Substitutions in a minibinder against a bacterial type 1 glutamine amidotransferase

The target was a bacterial type 1 glutamine amidotransferase, or possibly one domain of it. The site was a largely helical surface formed mainly by the C-terminal part of the chain.

Target sequence: MKLLVLQHTPWAGPGRLLLEAFATHRIDCDLVKVWQDWIPDFNGYGGIILLGGAPNVEQEEKYPFLVEEKRFIKRAIDADKPILGFCLGHQLLASVLGAQVGPNFKPSIGFVQGHVTHDGREHPAFRNLGKTMPMFKWHSQTVLEPLPKHFSLLATSEQCQVEAFSLEQRPHILGLQFDNHVAVFEDISLWLEQDGQWLASFRSLVVRPADLLAEAHRLRTKISGDFQQFFSDYLRLIS

Starting minibinder, 77 residues: MVEKVKKDFAKIKKYAKEGNYDKAVKKLKKVVRKSKNEVLIESLNLLDELDEAQLELFVNVLFTQFIYLVKEEEEKQ

Modelled complex:
Amino acid sequence: MKLLVLQHTPWAGPGRLLLEAFATHRIDCDLVKVWQDWIPDFNGYGGIILLGGAPNVEQEEKYPFLVEEKRFIKRAIDADKPILGFCLGHQLLASVLGAQVGPNFKPSIGFVQGHVTHDGREHPAFRNLGKTMPMFKWHSQTVLEPLPKHFSLLATSEQCQVEAFSLEQRPHILGLQFDNHVAVFEDISLWLEQDGQWLASFRSLVVRPADLLAEAHRLRTKISGDFQQFFSDYLRLIS
Amino acid sequence: MVEKVKKDFAKIKKYAKEGNYDKAVKKLKKVVRKSKNEVLIESLNLLDELDEAQLELFVNVLFTQFIYLVKEEEEKQ
């Protein structure tokens, strides 16, 4: 199986846990840096992964690639292609599907406890995970409620109502607001370095980088196990 | 004070790049403890659990946080 991976920001590529999952399952991928590369036709790929990044969904003037990417996502949805979105990718997917995207009630940065809903426990990618799980958060925008009727809410948390969604009867179209594919010491270190100014712009938010890295270190086994189980089941779903 | 911190961390990073991790750790602990910042001092507890590549990343993160805190203290004065 070959996957198409769309990257929106130079430092926000596939995380170590995603790359490890690719190696474990012998997944080949084409990584497309949408700010400099054309997005190829999806017909040669078993699925599409939309990574996070710095843009907001509505910033088409500042990031012109968003216009073409949304059209691409729309075509892929209409062709019933498997799509997995993380963070910005989750928001882009939701927006193309008719959901509203806007500011969260507060920035969500760091680790929170996520809660898998009833629909989430029925979803093939989530049903082998626990009813709760640690989620690594790095966003100030969110998919807003109410969700369109054809959405299934799969997970929530105290910091974000829509942590995960899929489509009714189309579980292979899946969005996750949280970034567990990067939730390891090494990737979080890079994001702390690269996003320092963005983090400082939130006057009411205090980020303690060393505490965050200590938490990532402590949670590594749990998050790695959860991510590998999730991705293995997602691959089974789309195969 | 910012320049002093930059000089101290440049030395720490040099030790780490040269593979002299014992010296890097020793110097880092000394610099952080002199700050008397409890959050930074508490973070030193990780050092015994980090491998060499993680140590280099941690030094960069601590440097950035240290500079931010020094600048904040100077602005409040």
């Amino acid at each position: 199986m070959k996957l198409l991976v769309l990257q929106h920001t130079p430092w926000a590529g596939p995380g170590r846990l995603l790359l490890e999952a690719f190696a474990t399952h012998r997944i080949d991928c084409d990584l497309v840096k949408v700010w400099q590369d054309w997005i190829p036709d999806f017909n040669g790929y078993g699925g599409i992964i939309l990574l996070g990044g710095a843009p907001n969904v509505e910033q088409e003037e500042k990031y012109p690639f968003l216009v073409e990417e949304k059209r691409f996502i729309k075509r892929a949805i209409d062709a019933d292609k498997p799509i997995l979105g993380f963070c910005l990718g989750h928001q882009l997917l939701a927006s193309v599907l008719g959901a509203q995207v806007g500011p969260n009630f507060k920035p969500s940065i760091g680790f929170v406890q996520g809660h898998v809903t009833h629909d989430g426990r029925e979803h093939p990618a989530f049903r082998n995970l626990g009813k709760t799980m640690p989620m690594f958060k790095w966003h100030s925008q969110t998919v807003l409620e109410p969700l369109p009727k054809h959405f299934s809410l799969l997970a929530t948390s105290e910091q974000c109502q829509v942590e995960a969604f899929s489509l009714e009867q189309r579980p292979h179209i899946l969005g996750l607001q949280f970034d567990n594919h990067v939730a390891v010491f090494e990737d979080i270190s890079l994001w702390l370095e690269q996003d320092g100014q963005w983090l400082a712009s939130f006057r009411s938010l205090v980020v303690r980088p060393a505490d965050l890295l200590a938490e990532a270190h402590r949670l590594r086994t749990k998050i790695s196990g959860d991510f590998q189980q999730f991705f293995s089941d997602y691959l089974r779903l789309i195969s | 004070m910012v320049e002093k911190v930059k000089k101290d961390f440049a030395k720490i990073k040099k030790y780490a790049k040269e593979g002299n991790y014992d010296k890097a750790v020793k110097k880092l602990k000394k610099v952080v403890r002199k700050s008397k910042n409890e959050v930074l001092i508490e973070s030193l507890n990780l050092l015994d659990e980090l491998d060499e590549a993680q140590l280099e990343l941690f030094v960069n993160v601590l440097f950035t946080q240290f500079i931010y805190l020094v600048k904040e203290e100077e602005e409040k004065q």

All structures and effects on binding were computational predictions, and none was measured.

In the starting model, the binder's third helix placed Val39 against target Arg208, Leu46 against Ala214 and His217, and Glu49 in a hydrogen bond with His217. Binder Leu50, in the following loop, rested on target Phe185. From the fourth helix, Gln54, Leu57, Phe58, Val61 and Gln65 together covered target Phe185, Glu186, Ser189, Pro209, Ala210 and Leu213. Each design was made from, and compared with, the best one so far, termed the baseline.

After V39A, E49G, F63E and Q65T, the binder showed a predicted loss in affinity, and the starting design remained the baseline. The variant could not be placed reliably on the target. Three substitutions shortened side chains that had touched target Arg208, His217 and Pro209, and glycine tends to destabilize helices, but no single cause could be identified.

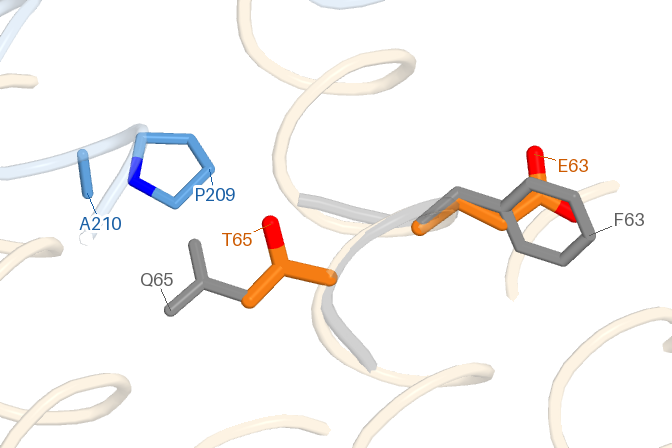
Q65T and F63E near target Pro209 and Ala210, with the variant laid onto the earlier pose and old side chains gray, new ones orange and target residues blue. These views use one predicted model apiece and draw its polar contacts as dashes; the description keeps to bonds found in a majority of the models.

For A53E, modelled binding improved, and this design became the baseline. Ala53, in the binder's fourth helix, had made no consistent contact, whereas the longer, charged glutamate formed a salt bridge with target Arg16. That pairing apparently outweighed any repulsion from target Glu186, which now lay close to binder Glu53 and Asp51.

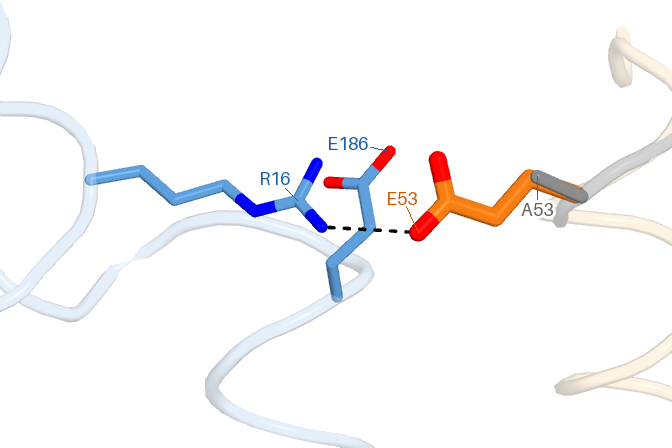
A53E with target Arg16 and Glu186.

The Y68I design was judged a greatly improved binder in the prediction, and the substitution was carried forward. Tyr68, further along the fourth helix, had lacked a stable partner, while isoleucine settled against target Gly196. Glycine leaves a helix backbone exposed, and a compact aliphatic group probably suited that surface better than a bulky ring. The gain came although binder Leu46 lost contact with target His217.

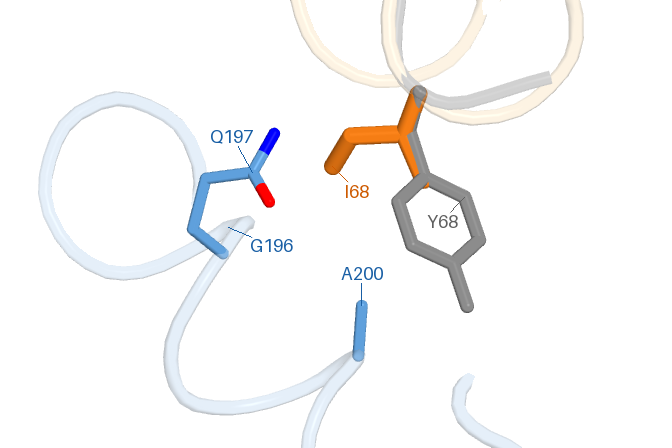
Y68I with target Gly196, Gln197 and Ala200, the old binder laid onto the new pose.

All told, the design with E18K, Q54E, F66Y and E72Q was predicted to bind more strongly, and all four entered the baseline. Binder residue 54 stayed against target Phe185 but moved its hydrogen bond from Glu186, now a neighbor of like charge, to His217, against which it also packed. Binder positions 18 and 66 stayed off the interface, and position 72 only grazed target Ala200 before and after. Q54E changed the contacts most visibly, but this design did not isolate its effect.

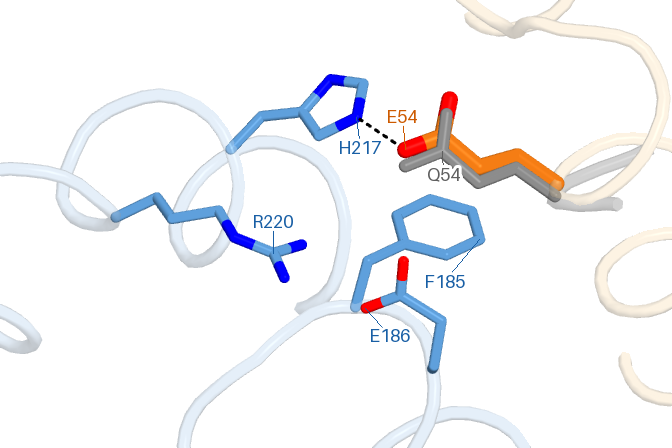
Q54E with target Phe185, Glu186, His217 and Arg220.

The design combining E49D, E54D, F58W and Q65L lost much of its predicted affinity and was discarded. No dependable binding pose emerged. In the baseline, binder Phe58 had lain against target Ala210 and Leu213, Glu54 had reached His217, and Gln65 had met Pro209. Tryptophan may have been too large, or Asp54 too short, although these effects were not separable.

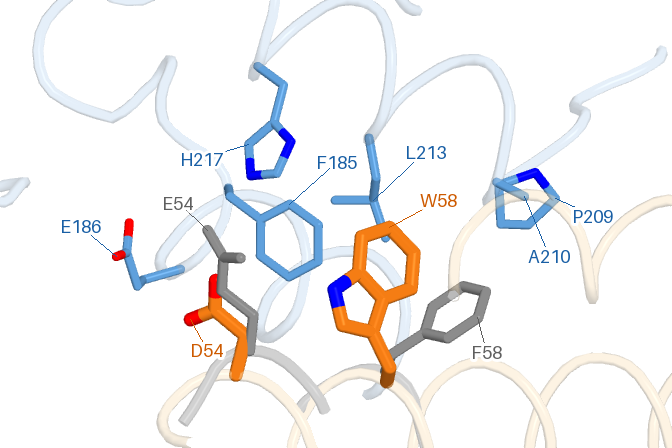
F58W and E54D laid onto the earlier pose, with target Phe185, Glu186, Pro209, Ala210, Leu213 and His217.

Variant V39T behaved in the model as roughly equivalent to the baseline, which kept valine. Threonine, similar in shape, preserved the third helix's packing against Arg208 in a target loop and added a hydrogen bond to it. That bond may have done little more than replace bonds to water.

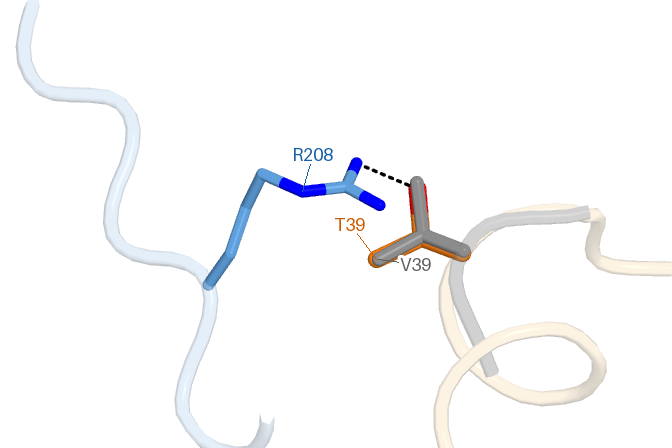
V39T with target Arg208.

After E49A, L57N, N60K and T64S, computed affinity fell far below the baseline, which was retained. Binder Leu57 had packed against target Phe185 and Glu186, whereas asparagine met Ser189 instead. Binder positions 60 and 64 still touched target Glu193, and position 49 still skimmed His217. Loss of nonpolar surface from the fourth helix was a plausible cause. New contacts from binder Leu46 to target Phe185 and from binder Glu53 to target Glu186 evidently did not compensate.

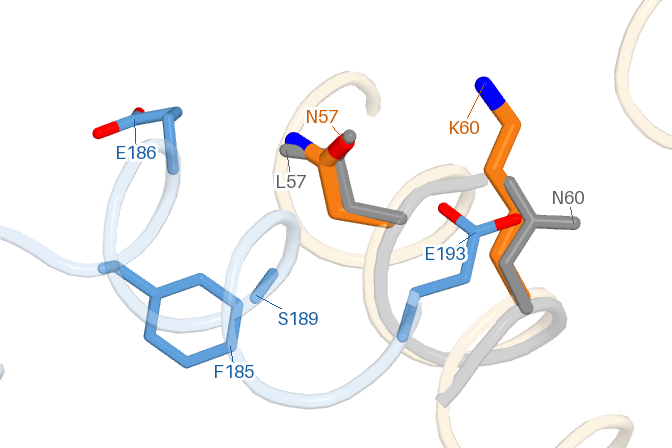
L57N and N60K with target Phe185, Glu186, Ser189 and Glu193.

For L50N, E54P, N60R and V61P, predicted binding deteriorated sharply, and the design was dropped. Its position on the target was uncertain. Binder Val61 had been nestled among target Ser189, Leu192, Pro209 and Leu213, while Leu50 and Glu54 had covered Phe185. Besides removing those side chains, the design put two prolines into the fourth helix, probably distorting it because proline cannot donate a backbone hydrogen bond.

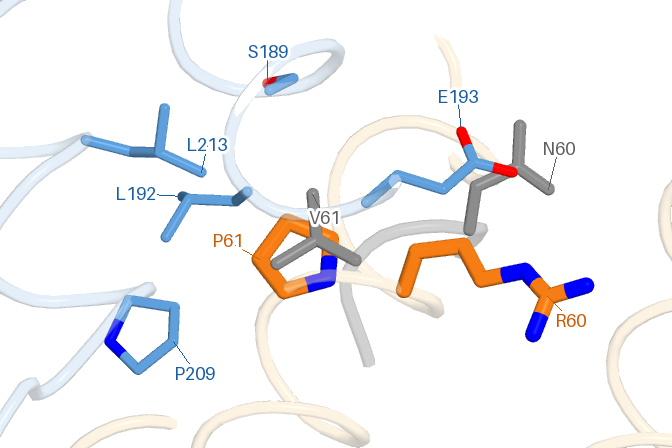
V61P and N60R with target Ser189, Leu192, Glu193, Pro209 and Leu213.

The design with K17E, V39I, E49L and F63S was judged about equal in predicted affinity and was not adopted. Binder Ile39 leaned on target Arg208 as valine had, Leu49 remained marginal to target His217, and binder positions 17 and 63 had no lasting contact in either form. The unchanged contacts suggested some tolerance at these positions.

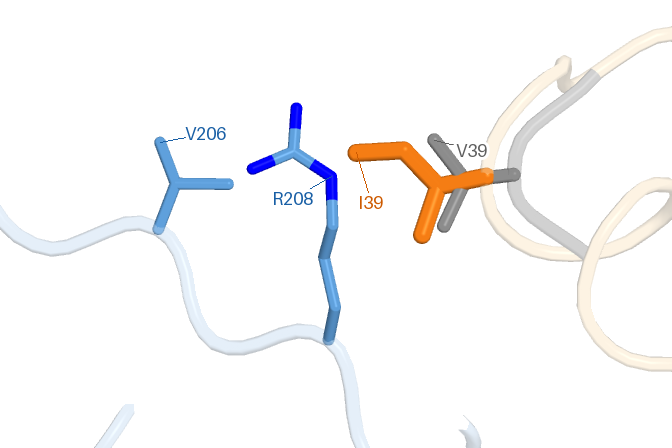
V39I with target Val206 and Arg208.

Overall, the L46F and E49I design was expected to bind far more weakly, and the baseline stood. Like leucine, binder Phe46 lay against target Ala210 and Ala214, and residue 49 still only brushed target His217, so the contacts did not explain the loss. One possibility was that the larger ring held the third helix away from this flat alanine surface.

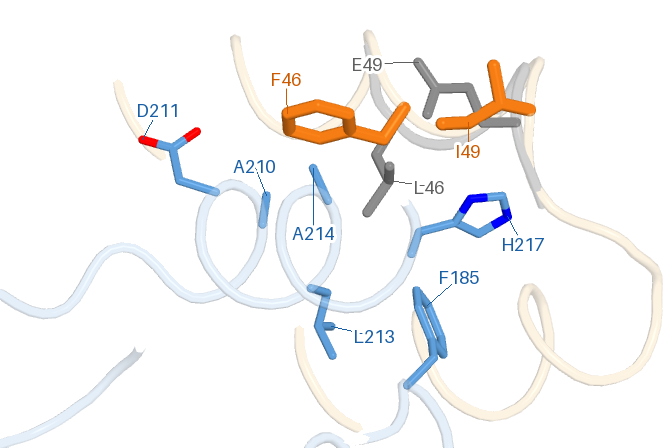
L46F and E49I with target Phe185, Ala210, Asp211, Leu213, Ala214 and His217.

The I12A variant lost predicted affinity and was set aside. Neither residue at this position in the binder's first helix engaged the target, and the only contact change, binder Leu57 reaching target Ser189, offered no clear explanation. Isoleucine may have helped to brace the binder's own helical bundle.

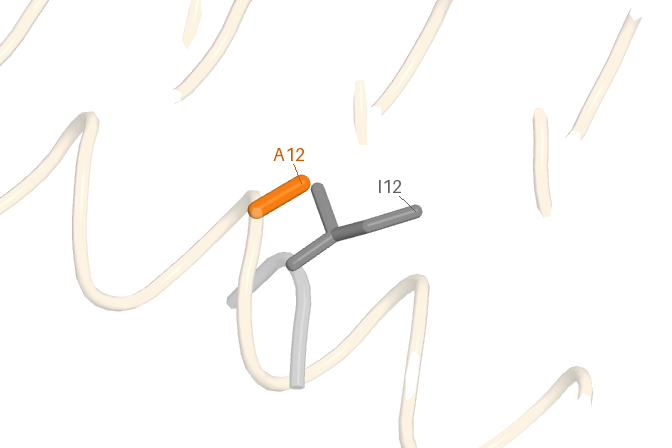
I12A, with no target residue near enough to be drawn.

Variant I68F behaved as a severely compromised binder in the model, so isoleucine stayed. Binder Ile68 had contacted target Gly196 and Gln197, but phenylalanine kept only Gln197. Binder Glu54 also lost its hydrogen bond to target His217, and Asn60 and Val61 parted from target Glu193 and Leu213, respectively. The ring may have displaced the fourth helix, consistent with the poorer result for tyrosine here.

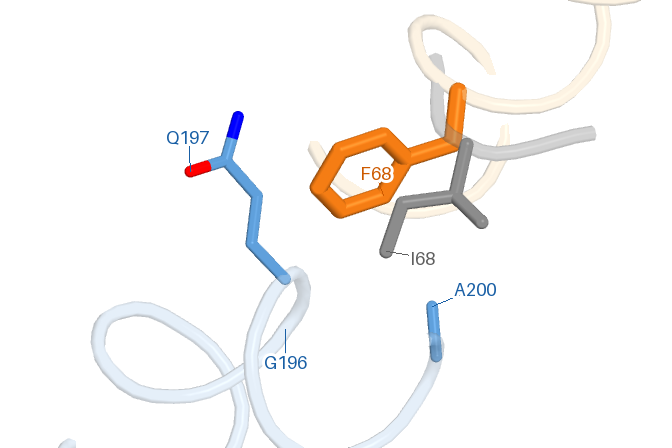
I68F with target Gly196, Gln197 and Ala200.

After E49S and T64V, the binder showed a predicted gain in affinity, and both substitutions joined the baseline. Binder Ser49 remained peripheral to target His217, Val64 packed against target Glu193 as threonine had, and Leu57 gained contact with target Ser189. Replacing threonine's hydroxyl with a methyl may have suited the aliphatic stem of Glu193, although neither substitution was examined alone.

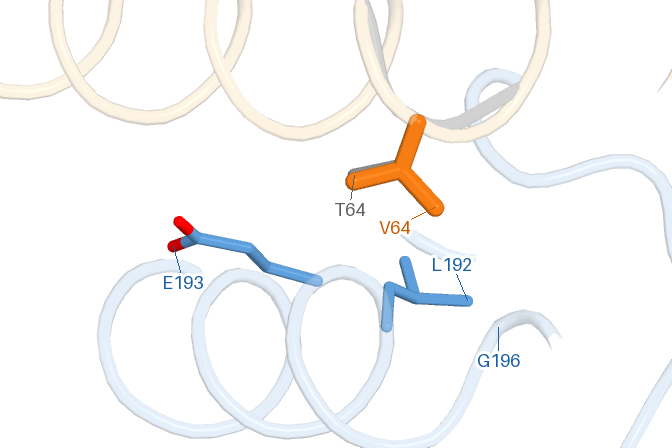
T64V with target Leu192, Glu193 and Gly196.

For L50F, computed binding deteriorated greatly, and leucine was kept. This binder loop residue extended its contacts from target Phe185 to Leu213 and Ala214, and binder Leu57 also reached Phe185. However, binder Glu53 lost its salt bridge to target Arg16, and Glu54 no longer lay near target Glu186. The extra bulk seemed to have shifted the start of the fourth helix, at a cost that the added packing did not repay.

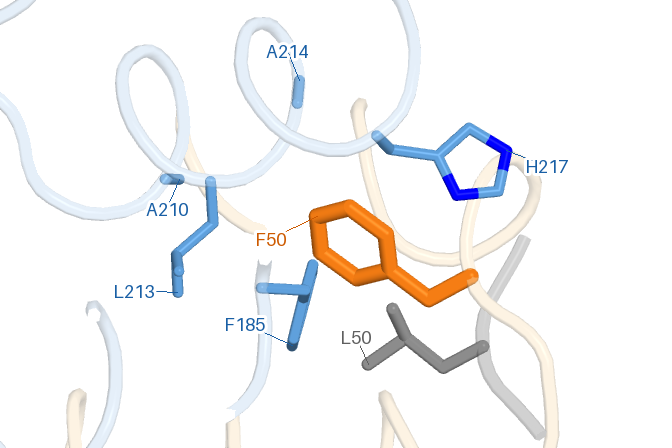
L50F with target Phe185, Ala210, Leu213, Ala214 and His217.

The E54Q reversion was judged an essentially equivalent binder in the prediction, and glutamate remained in the baseline. Glutamine stayed against target Phe185 and hydrogen-bonded to Glu186 instead of His217, while binder Asp51 came near the similarly charged Glu186. The two arrangements appeared interchangeable, which cautioned against crediting the earlier gain to Q54E alone.

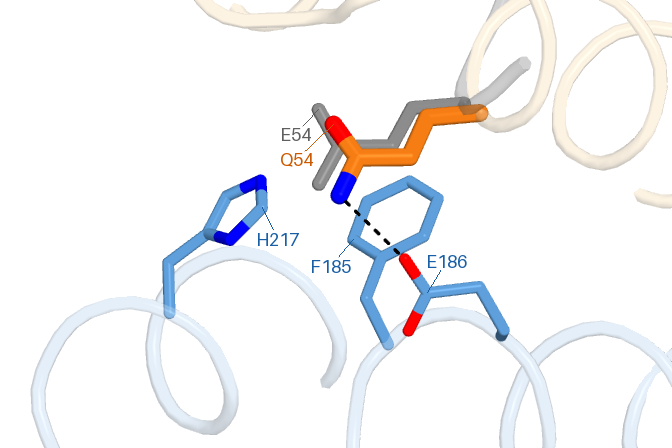
E54Q with target Phe185, Glu186 and His217.

On balance, the S43A design was predicted to bind more weakly and was not kept. Serine and alanine at this third-helix position both made only glancing contact with target Ala210, leaving the loss unexplained by the contacts.

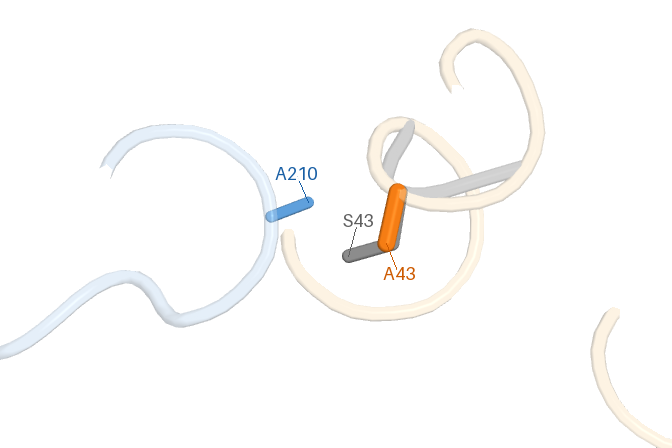
S43A with target Ala210.

The S43T and N60K design lost a large share of its predicted affinity, leaving the baseline unchanged. It yielded no trustworthy pose. Binder Ser43 had bordered target Ala210, and Asn60 had packed against target Glu193. Branched threonine might have crowded the former, and lysine evidently offered no rescue despite its charge being opposite to that of Glu193. Either substitution could have been responsible.

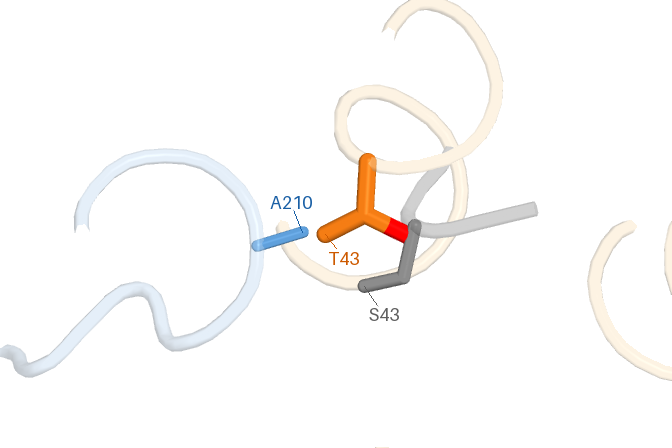
S43T with target Ala210.

The best design carried E18K, E49S, A53E, Q54E, T64V, F66Y, Y68I and E72Q. It was predicted to bind far better than the starting design, with a confidently modelled interface.

Final sequence: MVEKVKKDFAKIKKYAKKGNYDKAVKKLKKVVRKSKNEVLIESLNLLDSLDEEELELFVNVLFVQYIILVKQEEEKQ

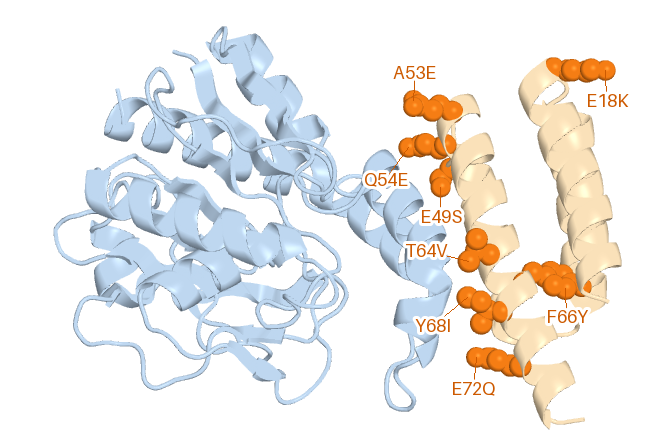
The final complex, with the target pale blue, the binder pale orange and side chains that differ from the start shown as orange spheres.

The predictions favored a mostly nonpolar face on the binder's fourth helix: Leu57 against target Glu186 and Ser189, Phe58 against Ala210 and Leu213, Val61 among Ser189, Leu192, Pro209 and Leu213, and Val64 against Glu193. The clearest individual gains came from the binder's aliphatic Ile68, finally over target Gly196 and Ala200, and acidic Glu53, paired with target Arg16. Binder Leu46 and Leu50 extended the packing to target Ala214 and Phe185, while the polar Asn60 and Gln65 met target Glu193 and Pro209. Binder position 54 accepted glutamate or glutamine, position 39 accepted branched side chains beside target Arg208, and Ile12 and Ser43 were preferred to alanine despite little or no target contact.

The predictions disfavored aromatic rings at binder positions 50 and 68. On weaker evidence from combined substitutions, they also argued against larger residues at 46 and 58, a polar residue at 57, basic residues at 60 and prolines in the fourth helix.